# Side-chain changes in a minibinder against a DUF402 protein

A tryptophan on a β-strand stands out in this site on a DUF402 domain-containing protein from Actinomycetes. It belongs to a group of aromatic rings bordered by charged side chains and a proline-bearing loop, and a 76-residue helical minibinder is modelled against this surface.

Target sequence: MTGTAEGTGSRIRVQKRKWALPGGDGPRLATEWDARVLGTDAFGTWLFCAEGETHRRSDGRPLVVPSDGVQLMPASGWWAAWWWRKEHWIGVDICTPPVLDAAGWSYVDLELDLARLADGTVLLVDEDEFEQAITEYRLPSEVITAARAEAASLRGRLADAAEPVVAAGWQWLQLV

Starting binder: GMEELIEELKKLRRDATIKFIAYVKAFEDGSDELEYHKKEYEKARAKYRALKAILEPYADGNEELEKVLKDDFDDD

Predicted starting complex, target first:
């Protein structure tokens, strides 16, 4: 009798949302997926998605994951981030602080991103999309302030070659 | 010269990474241009790999080229 193979770690739902349009019913679902929980450390909770798995767009369209990646749900702050195996880069989403409840993890994307390239270069990405989102969604001033402060802080942290969270993500990804 | 080719290799490496970031962004946004960005990444990666293959035999004894190739994160 062949034994049943069990996966490593439990799986949890993640829901990425977008800010509500004026007059809407609150943050709207953009994509959702099931991720494998790798573990927790001082930085937060680490999740894994494998290349070839699917994420689901709110209209039902499947989106194929382009690379193995680990995602950090940080213990605090207005961000979530991916360490991508392909091209060895870190993608940071500036977002509302991720919240864990009975339905899983959720956060609201704020259209502001950073990228840390393999050579250590840090880029602030989609600043024009963030400026458009401020107007289109009428983002509250406290949200704008928090997003800008977090982006500036992370830009400095990620530019530092000794930043511990950078190495931590690669170490988690190496386990899978 | 060799220095110019090494700089071109670094540029092609960075171009491939930028194209992959765009591909991931298209994936995250569920963009109708996802296949376009995937193909742009594949083209940029192929250019990088072609030059890398030409330069690899000259890495022994060239510290700068050895460093660039050592830091290569072009996984299969």
């Amino acid at each position: 009798m062949t034994g049943t193979a069990e996966g490593t770690g439990s799986r949890i739902r993640v829901q990425k949302r977008k800010w509500a349009l004026p007059g809407g019913d609150g943050p709207r679902l953009a994509t959702e997926w099931d991720a494998r929980v790798l573990g927790t450390d001082a930085f937060g909770t680490w999740l894994f998605c494998a290349e070839g798995e699917t994420h689901r767009r709110s209209d039902g369209r499947p989106l194929v994951v382009p690379s193995d990646g680990v995602q950090l749900m940080p213990a605090s702050g207005w961000w979530a981030a991916w360490w991508w195996r392909k091209e060895h880069w870190i993608g940071v989403d500036i977002c509302t602080p991720p919240v864990l409840d009975a339905a899983g993890w959720s956060y609201v994307d704020l259209e502001l991103d950073l990228a840390r390239l393999a050579d250590g270069t840090v880029l602030l990405v989609d600043e024009d999309e963030f400026e458009q989102a401020i107007t289109e969604y009428r983002l509250p001033s406290e949200v704008i302030t928090a997003a800008r402060a977090e982006a500036a802080s992370l830009r400095g942290r990620l530019a530092d070659a000794a930043e511990p969270v950078v190495a931590a993500g690669w170490q988690w990804l190496q386990l899978v | 010269g060799m220095e110019e080719l090494i700089e071109e290799l670094k540029k092609l490496r960075r171009d491939a990474t930028i194209k992959f970031i765009a591909y991931v962004k298209a994936f995250e946004d569920g963009s109708d241009e996802l296949e376009y960005h995937k193909k742009e990444y594949e083209k940029a990666r192929a250019k990088y790999r072609a030059l890398k293959a030409i330069l690899e035999p000259y890495a022994d004894g060239n510290e700068e080229l050895e460093k660039v190739l050592k830091d290569d994160f072009d996984d299969d």

Nothing is measured in the laboratory: all structures are computed, and each effect is judged from the predicted interface. Every design is built on the best one so far, called the working design. Changes are always in the binder, and the residues named as contact partners are always the target's.

## The first helix and the loop after it

If T17N+F27M+S31R is made in the starting binder, predicted binding goes down. N17 keeps the hydrogen bond to target E87 and adds one to the A118 backbone. M27 retains L63, V64 and P66 but loses H55 and V65, while R31 only grazes R61. Binder Y23 also leaves P66, and these mixed effects single out no cause.

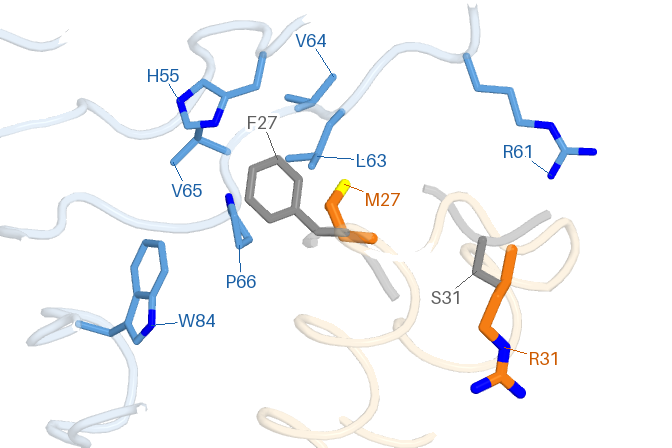
F27M and S31R near target H55, R61 and L63 to P66, with old side chains gray, new ones orange and target residues blue. In every panel, a dashed line is a polar contact in that particular model; the description keeps to bonds found in a majority of the models.

Versus the working design, K25N+F27Q+G30Y is predicted to bind worse. N25 gives up the lysine's salt bridges to target D113, D126 and E129, and polar Q27 barely reaches L63. Y30 lies against R57, R61 and P62, but the pose shifts, and the new packing apparently fails to repay the losses.

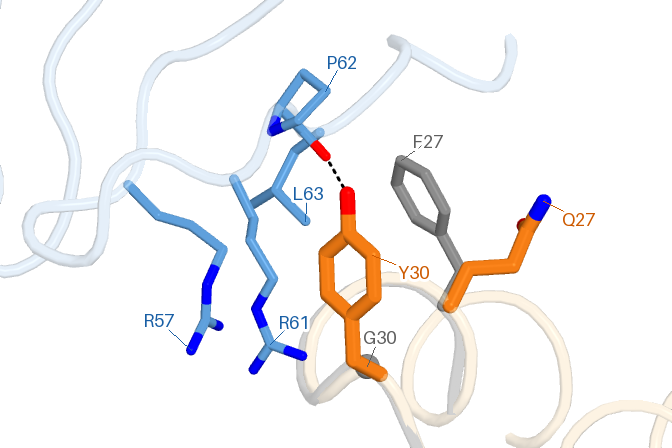
F27Q and G30Y near target R57, R61, P62 and L63, with the old binder laid onto the new pose.

K25H+E28H+D75L likely disfavors complex formation in the model. H28 rests on target W82 and removes a negative charge from beside D93. However, H25, shorter than lysine and mostly neutral, forms no salt bridge, which may outweigh that relief. L75 finds no lasting partner.

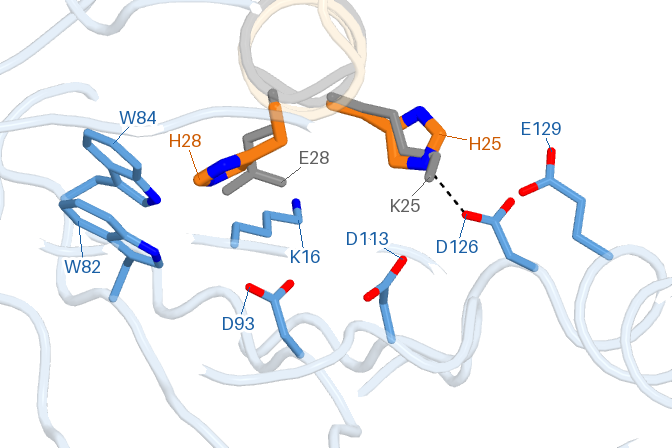
E28H and K25H near target W82, D93, D113, D126 and E129.

## The central face and the C-terminal tail

With F20A+K25R+F73G, predicted binding drops. Binder F20 spans target P66, S67, K86, E87 and W89, whereas alanine reaches only E87. G73 loses A118 and scarcely meets H88. Because R25 preserves the salt bridges, removal of the rings is the more plausible cause.

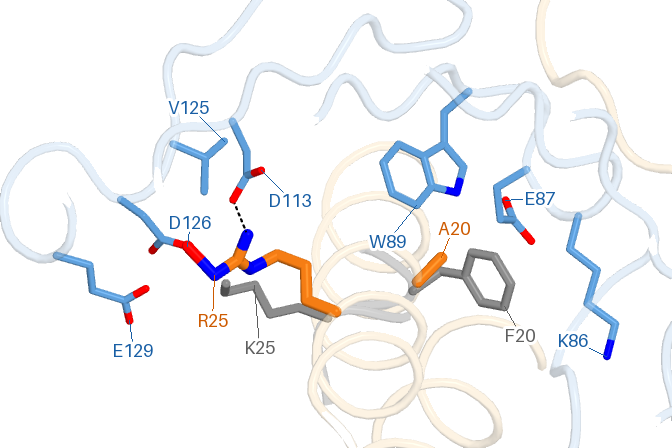
K25R and F20A near target K86, E87, W89, D113, D126 and E129.

Relative to the working design, R13K+V24D+F73V is predicted to bind far worse. D24 puts a carboxylate against target W84 and W89, probably a costly place to shed water. K13 drops the salt bridge to E87, binder T17 loses its hydrogen bond there, and V73 keeps only H88.

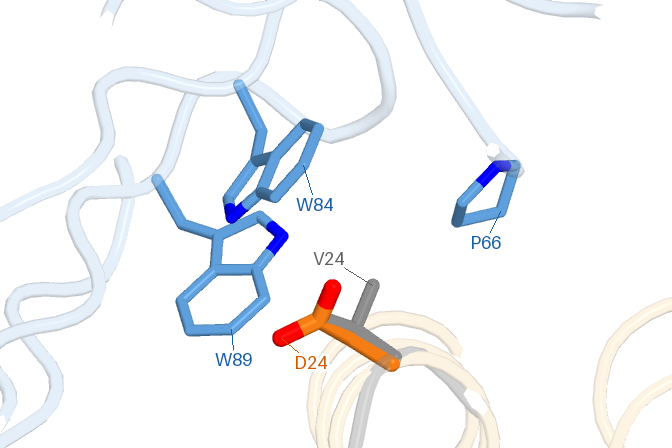
V24D near target P66, W84 and W89.

R13K+F27Y+F73Y is expected to disfavor complex formation. Both tyrosines preserve the phenylalanine contacts, and Y27 adds a hydrogen bond to target H55. The evident loss is again the salt bridge from position 13 to E87, suggesting that arginine's longer reach and broad guanidinium group suit this partner better than lysine does.

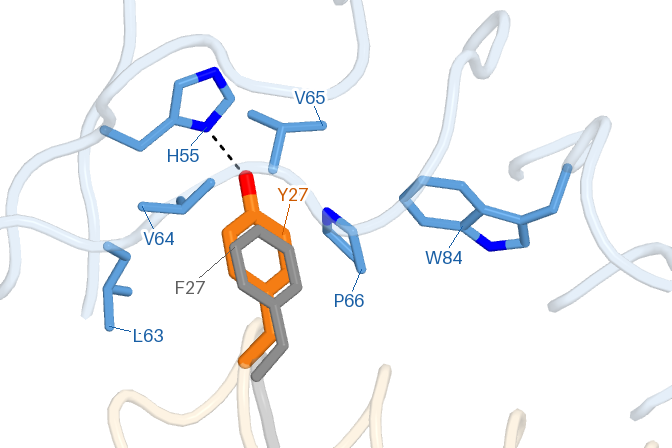
F27Y near target H55, L63, V64, V65 and P66.

If the binder receives A16L+Y23H+Y41R, predicted binding falls steeply. The complex cannot be modelled with confidence, so the new contacts are unknown. In the working design, Y23 lies on target P66, Y41 of the second helix hydrogen-bonds to E87, and A16 sits at the edge of E87, where leucine might be crowded.

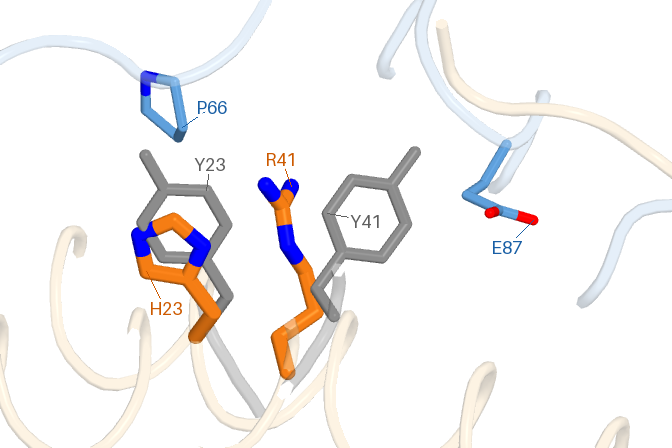
Y41R and Y23H near target P66 and E87.

Against the working design, F20K+K25E+F27M is predicted to bind far worse. No reliable pose emerges. Chemically, K20 puts a charge where a ring covers target P66 and W89, and E25 would face the acidic D113, D126 and E129. Either could be disruptive, and the share of M27 is unknown.

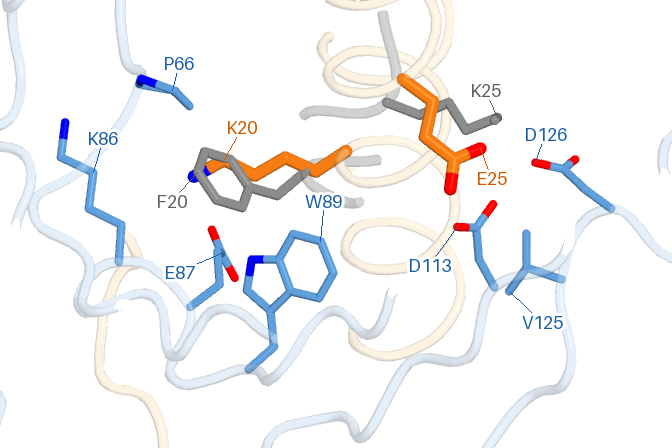
F20K and K25E near target P66, W89, D113 and D126.

## The turn between the first two helices

F27I+L34V+D72S likely favors complex formation in the model, and it becomes the working design. I27 touches only target L63 and P66, but V34 on the second helix now reaches L63, and S72 remains out of contact. Binder E28 gains a salt bridge to K16 and hydrogen bonds to T31 and W82. The smaller, branched side chains may let this end of the binder seat differently.

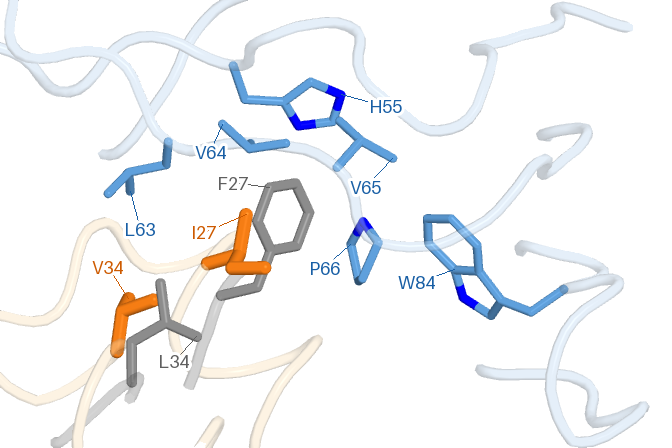
F27I and L34V near target H55, L63 and P66.

If I27F+D29N+V34L is introduced, predicted binding goes down sharply. F27 regains its broad footprint, but L34 leaves target L63 and binder E28 loses K16 and T31. N29 also forfeits the salt bridges that D29 makes to K16 and K18 in the working design. Wider packing at position 27 evidently does not ensure a better interface.

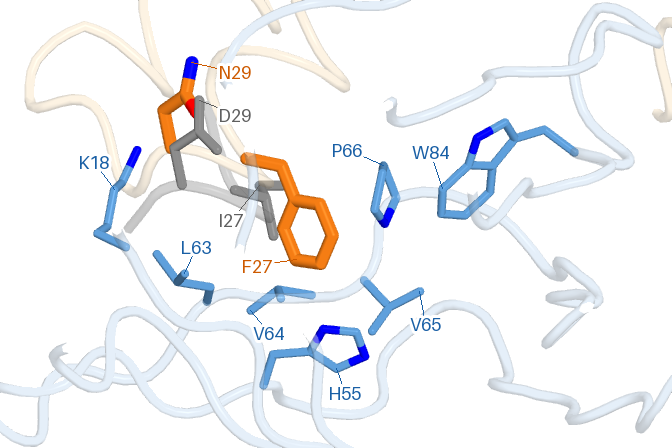
I27F and D29N near target K18, H55, L63 and P66.

## The helix face over the tryptophans

Versus the working design, F20E+I21A+D32S is predicted to bind far worse. The binder cannot be placed with confidence. The changes remove nonpolar cover from target W89 at both 20 and 21, along with the charge that pairs D32 with R57 and R61, so several causes are plausible.

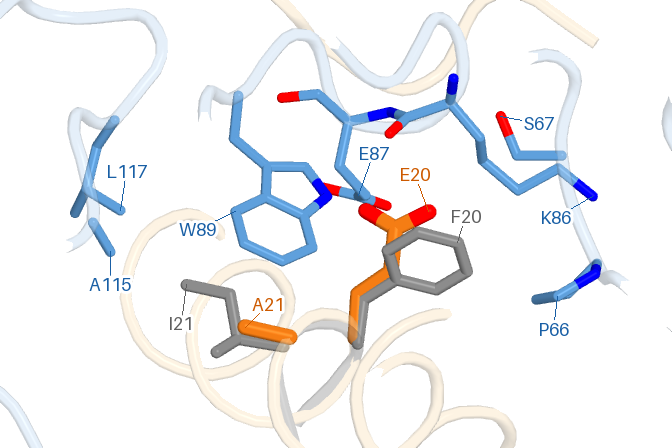
F20E and I21A near target P66, E87 and W89, with the variant laid onto the earlier design's pose.

F20Y+I21L+V24I is expected to strongly disfavor complex formation. Although the changes are conservative, the pose is again uncertain, leaving no contacts to explain the result. All three original side chains meet target W89, so their combined shape may matter as well as their hydrophobicity.

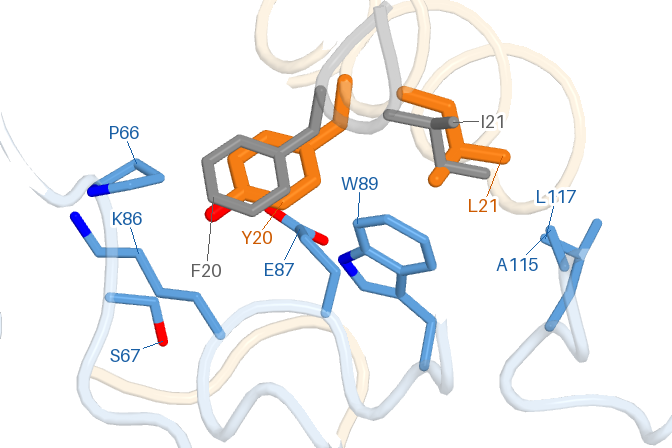
F20Y and I21L near target P66, W89, A115 and L117.

With F20L+K25R+E28K, predicted binding declines. L20 keeps target K86, E87 and W89 but misses P66 and S67, while R25 retains the salt bridges. K28 pairs with D93 yet sits near K16, trading one repulsion for another. Binder R13 and T17 also lose their polar bonds to E87.

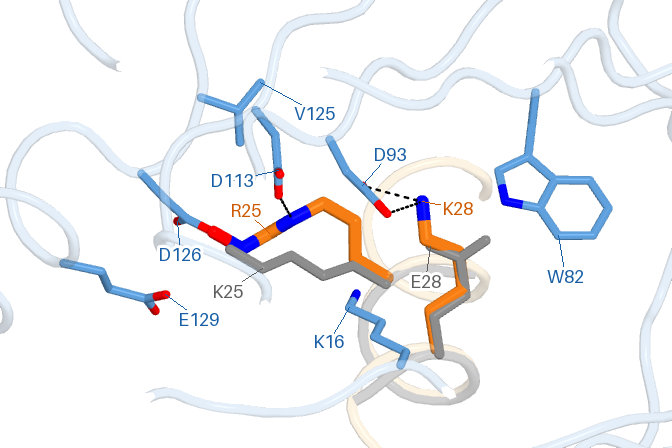
E28K and K25R near target K16, W82, D93, D113, D126 and E129.

## The lysine pair and the edges of the site

Compared with the working design, I27F+D29N+S31D is predicted to bind worse. N29 again loses the salt bridges to target K16 and K18, F27 spreads back over H55 to P66, and D31 merely brushes R61. The penalty is smaller than with I27F+D29N+V34L, hinting that V34 is useful, although D31 could also account for the difference.

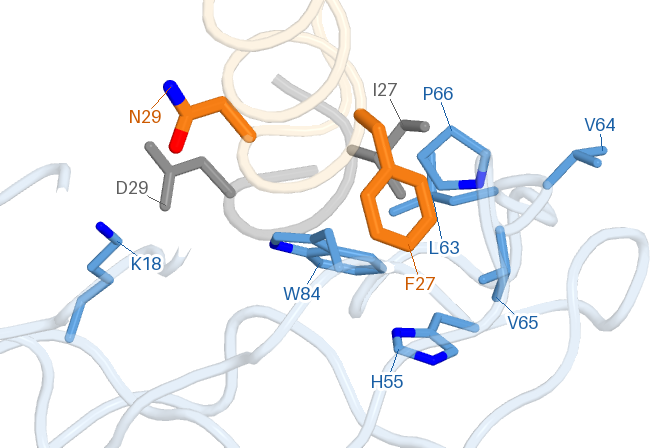
I27F and D29N near target K18, H55, V64 and V65.

T17Y+V24I+F73N likely disfavors complex formation in the model, by a wide margin. I24 adds target P66 to its contacts with W84 and W89. Y17 lies against E87 and A118 but lacks the threonine's hydrogen bond, and N73 detaches from H88 and A118. Those losses are the more obvious suspects.

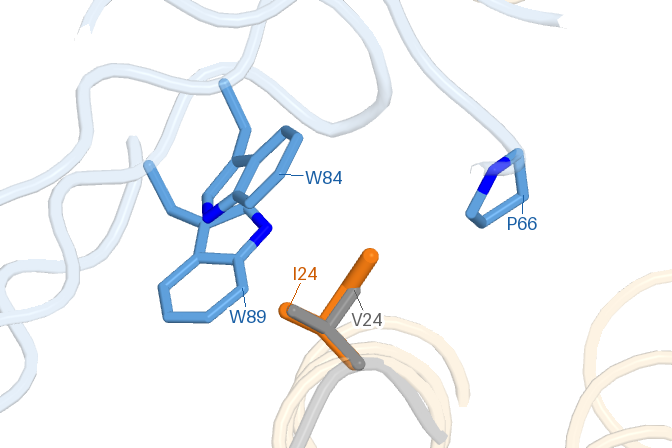
V24I near target P66, W84 and W89.

If V24I+E28Q+D71L is made, predicted binding goes up, and this becomes the working design. I24 again bridges target P66, W84 and W89. Q28 gives up the K16 salt bridge but keeps a backbone hydrogen bond with T31, rests on W82 and brings no negative charge to D93. L71 on the third helix newly touches D119. Any of these may contribute.

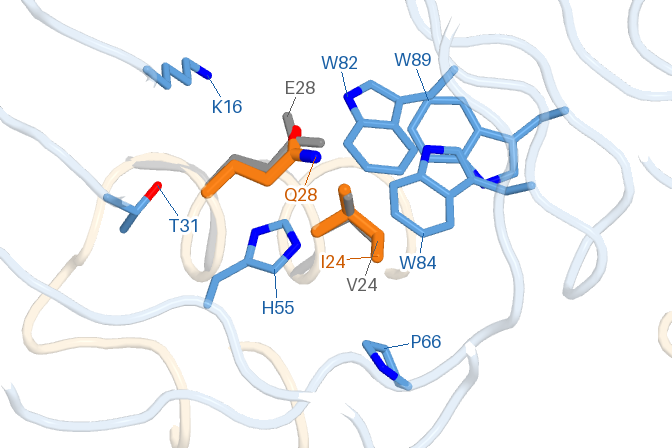
E28Q and V24I near target K16, T31, P66, W82, W84 and W89.

Versus the working design, I24V+Q28E+V34L is predicted to bind far worse. V24 loses target P66, L34 loses L63, and E28 regains K16 at the price of lying near D93. Binder D29 also parts from K16. As all three changes are reversions, the result supports I24, Q28 and V34 as a set.

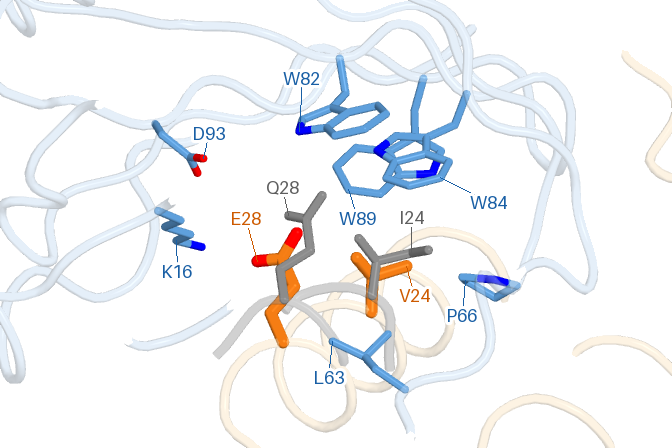
Q28E and I24V near target K16, P66, W82, W84, W89 and D93.

## The whole interface

The best design overall carries V24I+F27I+E28Q+L34V+D71L+D72S. It has a confidently modelled interface and is predicted to bind far better than the starting binder.

Final binder: GMEELIEELKKLRRDATIKFIAYIKAIQDGSDEVEYHKKEYEKARAKYRALKAILEPYADGNEELEKVLKLSFDDD

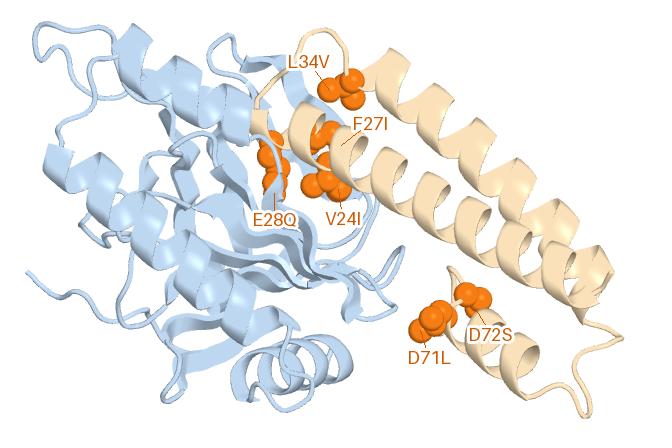
The final complex, with the target pale blue, the binder pale orange and side chains that differ from the start as orange spheres.

The predictions favor a closely fitted nonpolar face over target W84, W89 and P66, supplied by binder F20, I21, Y23 and I24. At the turn they favor the compact, branched I27 on P66 and V34 on L63. Neutral Q28 appears suited to W82, where the oppositely charged K16 and D93 are both near.

Around this core, the models favor complementary polar groups. Target E87 takes a salt bridge from binder R13 and hydrogen bonds from T17 and Y41, with F73 alongside. Binder K25 pairs with D113, D29 with K16 and K18, and D32 with R57, while R14 and L71 meet D119.

The predictions argue against charges at binder positions 20 and 24, replacement of F20, loss of the positive charge at 25 or the negative charge at 29, disruption of the bonds to E87, and a return to leucine at 34. Since every design combines several changes, each single-position preference remains an inference.